# Side-chain swaps in a nanobody designed against a Sulfobacillus DUF4325 protein

The target is a DUF4325 domain-containing protein from Sulfobacillus.

Target sequence: MEPLIIDCAAFCHSPILGQRAQAQPLRTLLETHIAQNHPVICDFRGVEVLTSAFMDECFGQLWDHVPHDTLRTLIRVRHLNANNHAIWQFVLAHRNTASHPRHNDA

Starting nanobody, numbered sequentially rather than by an antibody scheme: ELQLVESGGGLVQAGGSLTVSCAASGFTVSSYPLGWSRQAPGKERELVAYINPGGITDYEDTVKGRFTISRDNAKNTLYLQMNSLKPEDTAMYYCARQKDWTDYFDYWGQGTQVTVSG

Modelled complex:
Amino acid sequence: MEPLIIDCAAFCHSPILGQRAQAQPLRTLLETHIAQNHPVICDFRGVEVLTSAFMDECFGQLWDHVPHDTLRTLIRVRHLNANNHAIWQFVLAHRNTASHPRHNDA
Amino acid sequence: ELQLVESGGGLVQAGGSLTVSCAASGFTVSSYPLGWSRQAPGKERELVAYINPGGITDYEDTVKGRFTISRDNAKNTLYLQMNSLKPEDTAMYYCARQKDWTDYFDYWGQGTQVTVSG
């Protein structure tokens, strides 16, 4: 099964992925392929800046609404630079906490 | 307890082949994305091979076509077959488990040394 490789900087037309509006088309594309059980590699080579807002809107939403076994099977992310890797971890750490009900947010 | 134990490293001549192994315990190798990373002296650790539960593999450009990642679910073991070895492949090789579909690896082995003479 050949995965689709998405050049994230090219797809979003920017090396700076900072806004939720930029993230929404990428999330929609991933949701479409996930629904068809089509594997995807998101390549972040060329992405200089990735913000928590972009991460949350695209990958945070997938994390919240797609079974994690499905994400592990279908989605690979690669070539995050060191700063972007830290943002990725930060966003997911919040989601891991949120996988237990967040009574403090109520 | 979750453990990853690498073995099979050694000294090999340039152009040669070597397979390193990673025995896992505490989790099922087929249920998580896994990788092989390497670290040469004075260099940062780099991911060279990846495999996920769906069987999707990915490789660093400098090893693509020469290295093959695989797993044996019955032995709960991850492998890296390394062919056409070059002196620049000399490094400590670590297996690692990725917690989720992120680029973050949450568990690492102790490593096995691969030294390529030439």

All structures and outcomes here are computed from a structural model, so they are plausible predictions that no measurement has confirmed.

## CDR3 and the target's aromatic patch

Trp101→Tyr + Thr102→Ser ranks higher than the starting nanobody. In CDR3, Trp101 lies against the target's Phe59, Trp63, Leu71, Ile75, Val77 and Trp88. Tyrosine keeps all of this packing except that with Val77 and adds a hydrogen bond to the Phe59 backbone. Ser102 stays against target Trp88, trading threonine's contact with Leu92 for a hydrogen bond to Gln89. The new bonds may outweigh the loss of a salt bridge between framework Asp61 and target Arg45, although neither swap is isolated. This mutant becomes the reference, the best design so far and the basis for further swaps.

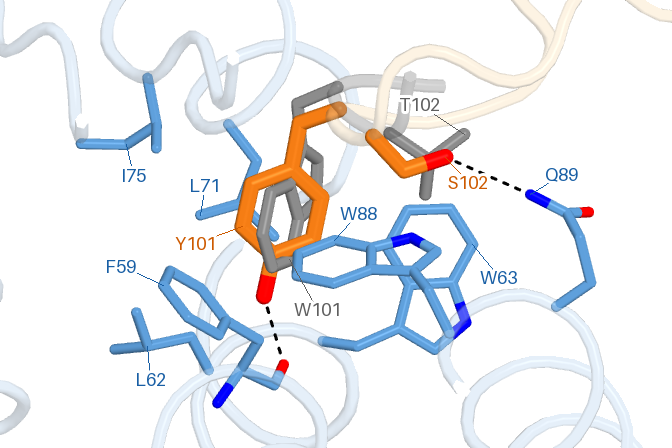
Trp101→Tyr + Thr102→Ser near target Phe59, Trp63, Trp88 and Gln89, with old side chains gray, new ones orange and target residues blue. These views use one predicted model apiece and draw its polar contacts as dashes; the discussion ignores those that don't recur across predictions.

## CDR2 and the contacts around target His85 and Gln89

Ile56→Val + Asp103→Leu ranks far lower than the reference, and the model cannot place it reliably. Ile56 in CDR2 normally touches target Pro3 and Pro39, while Asp103 in CDR3 meets Leu80 and hydrogen-bonds to His85. Valine shortens a nonpolar contact and leucine has no side-chain hydrogen bond to offer, so either could contribute.

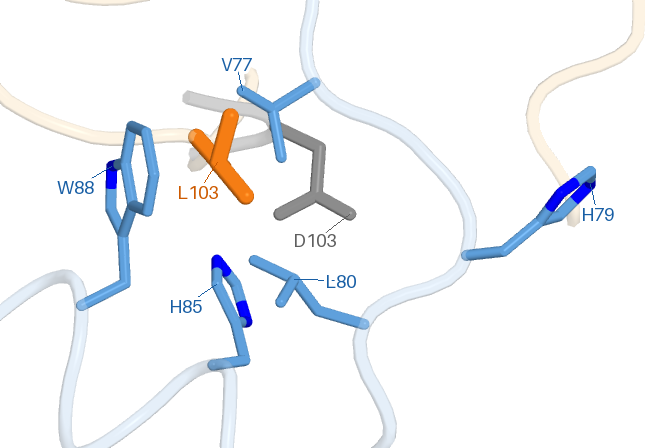
Asp103→Leu beside target Val77, Leu80 and His85.

Asn52→Asp + Tyr104→Ser is computed to be strongly unfavorable, with no dependable docked arrangement. In the reference, Asn52 hydrogen-bonds to the backbone of target Thr73, and Tyr104 rests against target Gln89. Aspartate replaces a hydrogen-bond donor with a negative charge, which may sit poorly near that backbone, while serine removes the ring.

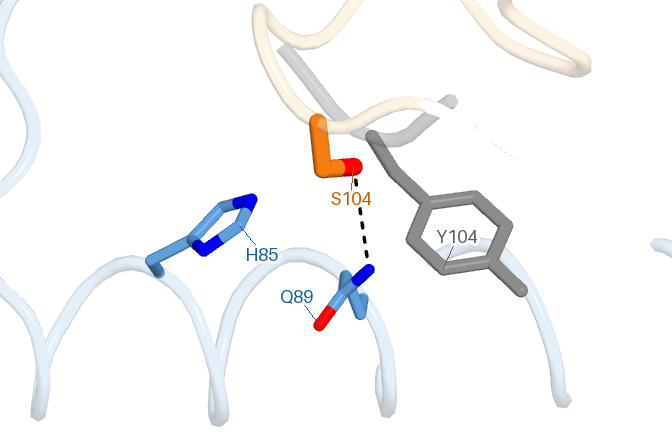
Tyr104→Ser beside target His85 and Gln89.

Ser31→Asp + Tyr104→Asn ranks about level with the reference and is not kept. In CDR1, serine's faint contact with target Arg72 gives way to a hydrogen bond from the Asp31 backbone. Asn104 touches target His85 and Gln89 and hydrogen-bonds to the latter, suggesting that a polar group can stand in for the ring.

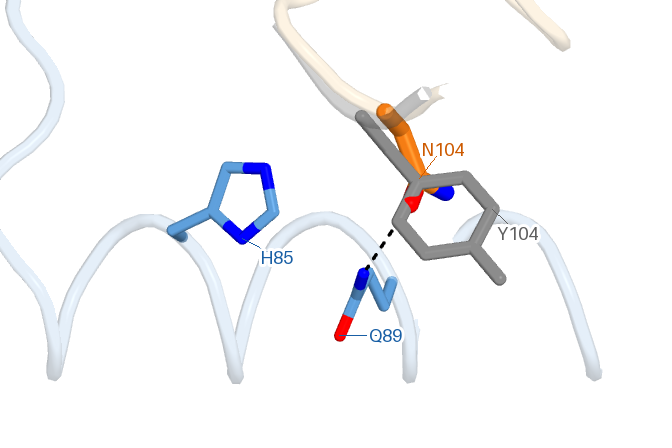
Tyr104→Asn with target His85 and Gln89.

## CDR1, CDR2 and CDR3 around the target's arginines

With Tyr50→Glu + Gly54→Ser, the design ranks far lower and its placement becomes uncertain. The reference lays Tyr50 against target Arg76, while Gly54 only grazes Thr73. Glutamate might seem a natural partner for arginine, but it lacks the flat ring that probably supports this contact.

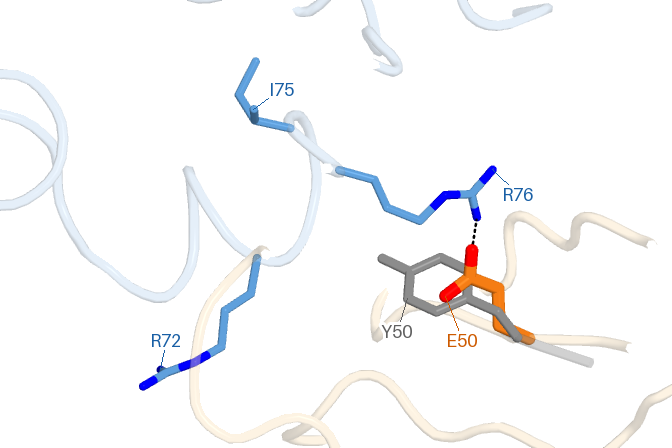
Tyr50→Glu near target Arg72, Ile75 and Arg76.

Pro33→Arg + Asp58→Asn is computed to be highly unfavorable. Pro33 in CDR1 ordinarily sits against target Arg72, and Asp58 in CDR2 forms salt bridges with Arg76 and Arg78. Adding a positive charge and removing a negative one beside three arginines plausibly causes repulsion, though there is no trustworthy complex to inspect.

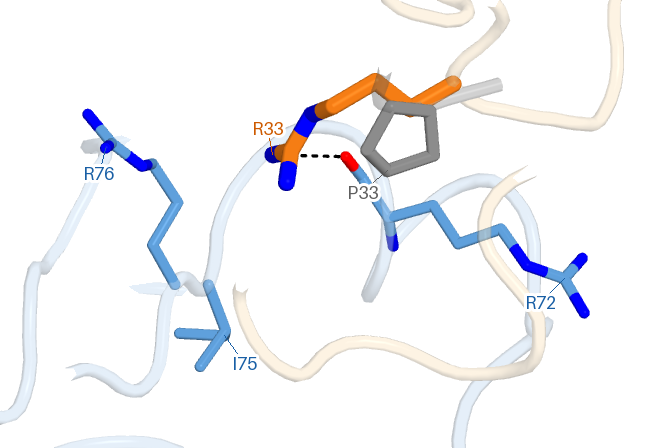
Pro33→Arg near target Arg72, Ile75 and Arg76.

Asp103→Leu + Tyr104→Phe ranks far below the reference, without a settled position on the target. Phenylalanine retains the ring that meets target Gln89, whereas leucine removes the carboxylate's capacity to bond with His85. A second large drop involving Leu103 points toward a need for polarity there, without proving it.

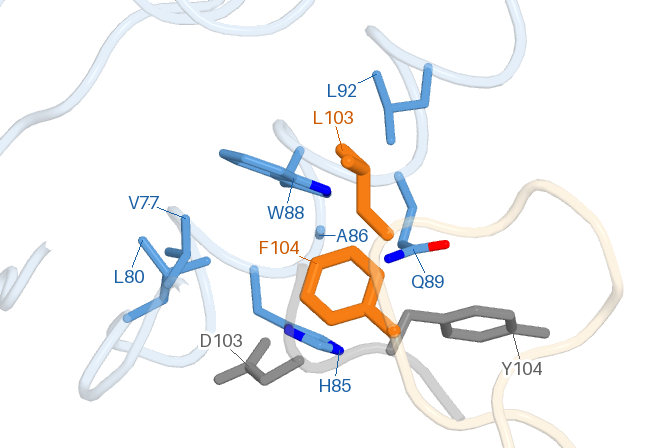
Asp103→Leu + Tyr104→Phe, laid onto the earlier design's pose, near target Leu80, His85 and Gln89.

For Tyr50→Thr + Asp58→Thr, the computed effect is strongly unfavorable, and no reliable binding mode emerges. Short, neutral threonines are unlikely to replace either the ring against target Arg76 or the salt bridges to Arg76 and Arg78. CDR2 thus probably loses two holds on the same target strand.

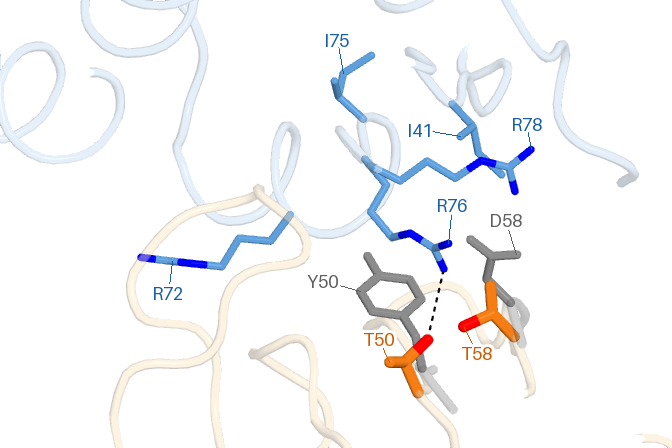
Tyr50→Thr + Asp58→Thr with target Ile41, Arg76 and Arg78.

Tyr50→Glu + Gly54→Glu ranks far lower and cannot be docked with any certainty. The ring against target Arg76 is again removed, now with a second acid near Thr73. Negative charge alone does not appear to satisfy this arginine-rich surface.

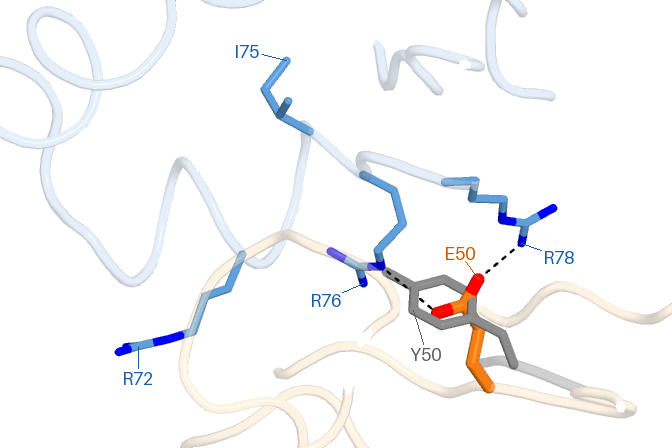
Tyr50→Glu among target Arg72, Arg76 and Arg78.

Pro53→Gln + Tyr104→Thr ranks lower than the reference. Gln53 preserves proline's contact with target Arg72, and Thr104 stays against Gln89 while hydrogen-bonding to it and to His85. Binder Tyr101 also gains a backbone bond to target Val77, and Asp103 a salt bridge to Arg76. These added contacts do not explain the decline.

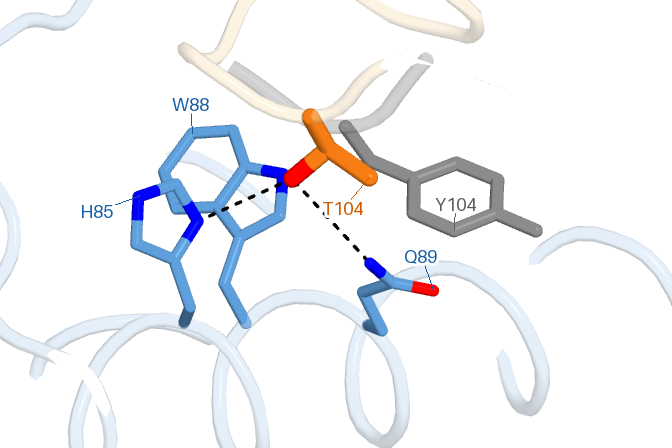
Tyr104→Thr beside target His85, Trp88 and Gln89.

Tyr32→Ala + Tyr50→Leu is computed to be very unfavorable, leaving the complex poorly defined. In the reference, Tyr32 only brushes target Arg72, while Tyr50 lies along Arg76. Leucine may be a poor substitute for a ring beside arginine, although removing Tyr32 could also unsettle CDR1.

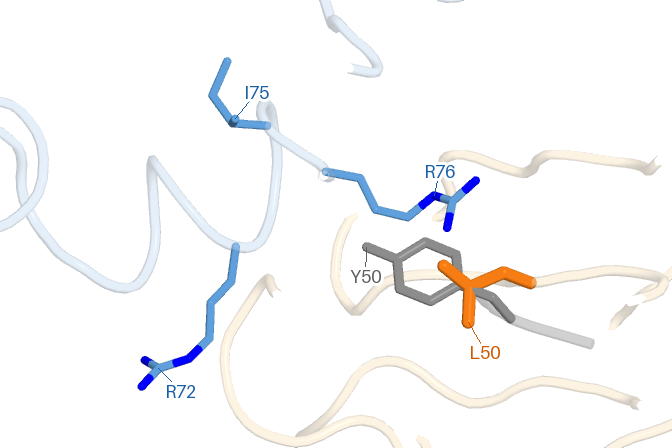
Tyr50→Leu near target Arg72, Ile75 and Arg76.

## The loops facing target Arg72 and Thr73

Asn52→Ala + Gly54→Asn ranks higher and becomes the new reference. Ala52 gives up the hydrogen bond to the backbone of target Thr73 and hardly reaches that residue, but Asn54 now sits against it. Binder Pro53 also meets Thr73, framework Glu60 hydrogen-bonds to target His79, and Asp103 touches target Val77. The gain may reflect a small reseating of the whole interface, and it shows that the Asn52 bond is dispensable in this setting.

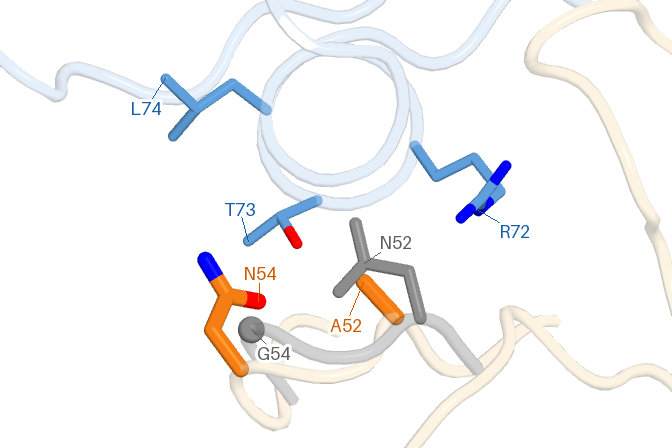
Asn52→Ala + Gly54→Asn beside target Arg72, Thr73 and Leu74.

Against this reference, Pro33→Tyr + Tyr104→Ser ranks far lower, and its docking is unresolved. Tyrosine may be too bulky for the place where proline meets target Arg72. Serine also offers less surface than the Tyr104 ring, which now touches both His85 and Gln89 on the target.

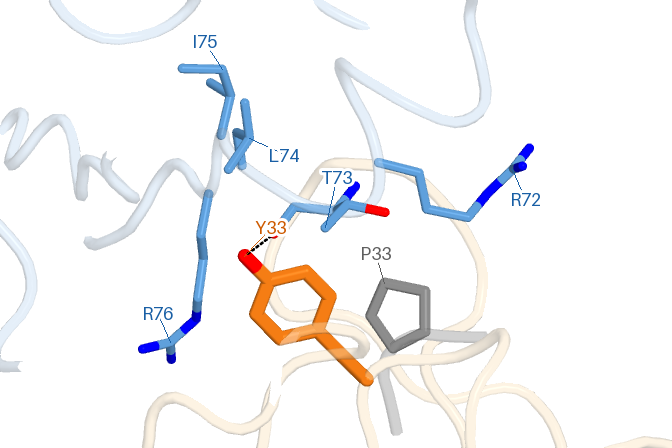
Pro33→Tyr near target Arg72, Thr73, Ile75 and Arg76.

Pro33→Gln + Tyr50→Trp is computed to be unfavorable. Gln33 stays against target Arg72 and adds hydrogen bonds to the backbones of Arg72 and Ile75, while Trp50 maintains the contact with Arg76. However, the backbone of binder Lys99 loses its bond to Arg72. Unlike the mutants with nonaromatic residues at position 50, this one retains a defined complex, consistent with a preference for a ring.

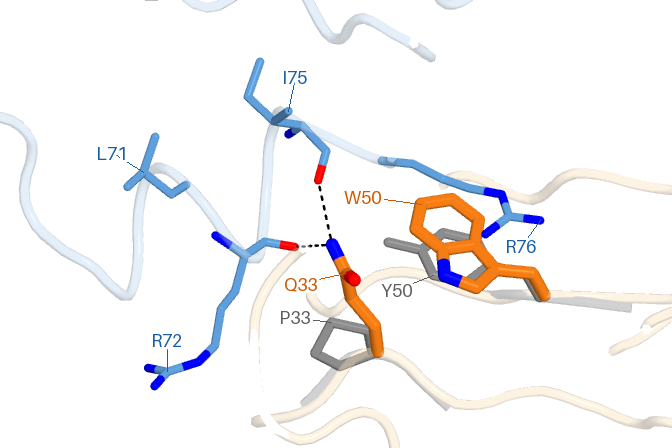
Pro33→Gln + Tyr50→Trp with target Arg72, Ile75 and Arg76.

## The target's proline patch and the CDR3 contacts

Ile56→Asp + Tyr101→Asn ranks far lower, with no credible fit to the target. In the reference, Ile56 touches target Met1, Pro3 and Pro39. Tyr101 bonds to the target's Phe59 backbone and nestles among Phe59, Trp63, Leu71, Ile75, Trp88 and Leu92. Small polar side chains probably leave both nonpolar patches poorly covered.

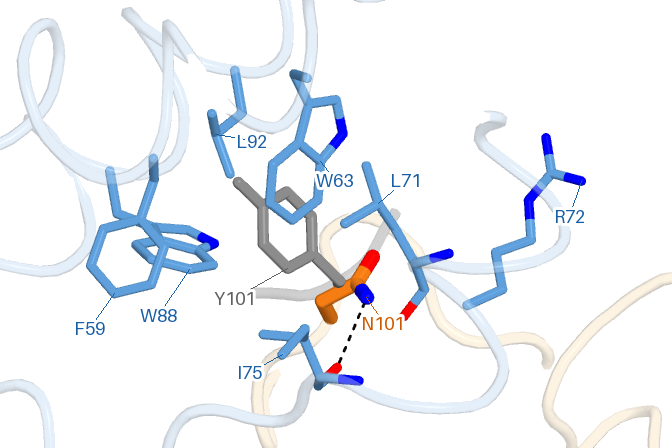
Tyr101→Asn among target Phe59, Trp63, Leu71, Ile75 and Trp88.

Lys99→Leu + Tyr104→Asp is computed to be roughly neutral, so the reference stands. Leu99 loses the backbone hydrogen bond to target Arg72 and scarcely contacts it, and binder Asp103 parts from target Val77. Asp104 keeps the contacts with target His85 and Gln89 and adds a bond to Gln89, which may offset those losses.

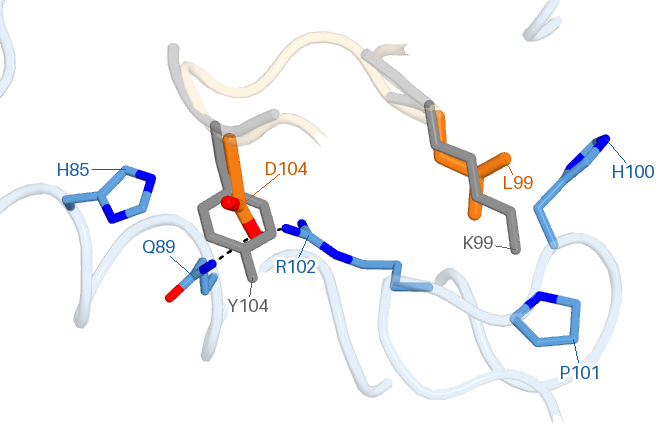
Lys99→Leu + Tyr104→Asp with target residues including His85 and Gln89.

Asn54→His + Ile56→Arg ranks far below the reference. His54 still meets target Thr73. Arg56 keeps target Pro39 and hydrogen-bonds to the Met1 backbone, but loses isoleucine's packing with Met1 and Pro3. Binder Pro53 also separates from Thr73, and Lys99 loses its bond to target Arg72. A long, charged side chain on this nonpolar patch may displace the neighboring loops, though histidine could share the blame.

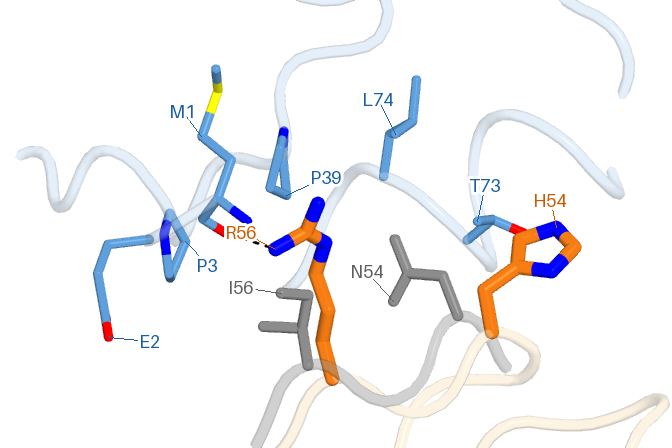
Asn54→His + Ile56→Arg near target Met1, Pro3, Pro39 and Thr73.

## The flanks of CDR2 and CDR3

Thr57→Ala + Gln98→Gly ranks far higher and is carried forward as the reference. Neither position contacts the target consistently, before or after the swaps. Elsewhere, binder Asn54 gains a hydrogen bond to the backbone of target Thr73, and Asp100 now touches and hydrogen-bonds to target Trp88. Binder Asp58 loses contact with target Ile41, and Asp103 loses its packing with Val77 and its bond to the His79 backbone. The effect appears indirect: smaller side chains may let the loops settle differently, but the share of each swap is unknown.

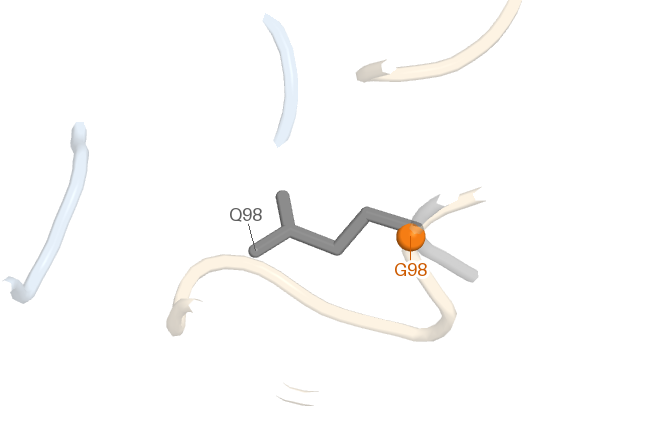
Gln98→Gly, with no target residue close enough to be drawn.

Asp58→Ile + Tyr104→Pro is computed to be strongly unfavorable, and the model finds no convincing orientation for it. Isoleucine cannot form the salt bridges that Asp58 makes with target Arg76 and Arg78. Proline removes the ring against target Gln89 and may also distort the CDR3 backbone.

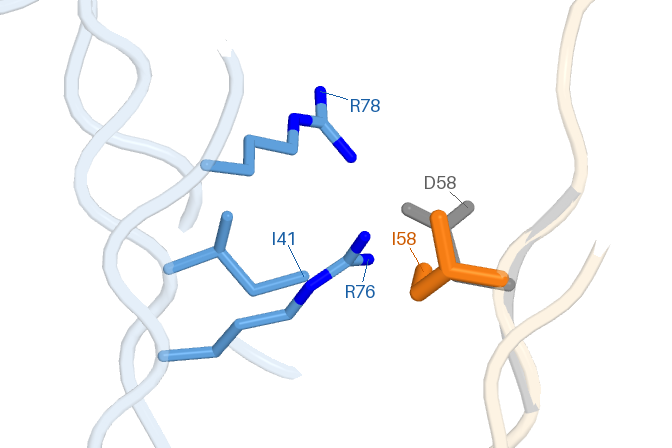
Asp58→Ile, laid onto the earlier design's pose, beside target Ile41, Arg76 and Arg78.

## The whole interface

The best design carries Asn52→Ala + Gly54→Asn + Thr57→Ala + Gln98→Gly + Trp101→Tyr + Thr102→Ser. It ranks far higher than the start, and its interface is predicted with confidence.

Final sequence: ELQLVESGGGLVQAGGSLTVSCAASGFTVSSYPLGWSRQAPGKERELVAYIAPNGIADYEDTVKGRFTISRDNAKNTLYLQMNSLKPEDTAMYYCARGKDYSDYFDYWGQGTQVTVSG

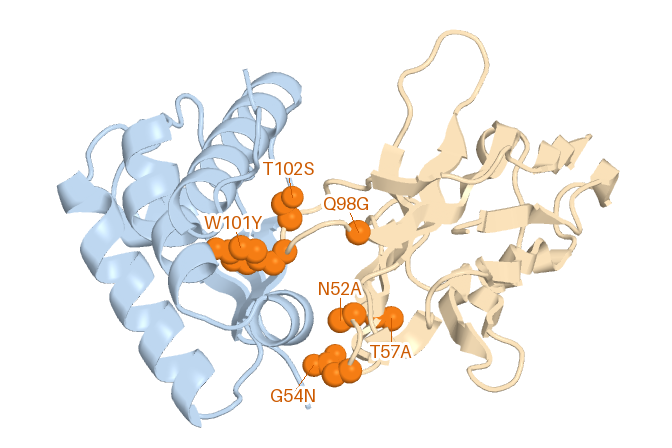
The final complex, with the target pale blue, the binder pale orange and side chains that differ from the start as orange spheres.

The predictions favor an aromatic residue at binder position 101, where tyrosine fits among target Phe59, Trp63, Leu71, Ile75 and Trp88 and bonds to the target backbone. Polar neighbors complete the CDR3 contacts: Asp100 and Ser102 hydrogen-bond to target Trp88, while Asp103 pairs with Arg76 and the Val77 backbone. Position 104 appears more permissive, accepting asparagine or aspartate beside target Gln89.

Along the target's arginines, the favored binder has a compact Pro33 against Arg72, an aromatic Tyr50 against Arg76, an acidic Asp58 bridging Arg76 and Arg78, and framework Glu60 paired with Arg45. It also places Asn54 at target Thr73 and a nonpolar Ile56 on Pro3 and Pro39, with small residues at binder positions 52, 57 and 98.

The predictions disfavor mutants that enlarge Pro33, remove the ring at 50 or 101, neutralize Asp58 or Asp103, or put a charge at 56, and extra hydrogen bonds alone do not ensure a higher rank. Because every swap comes paired with another, these preferences for individual positions remain inferences.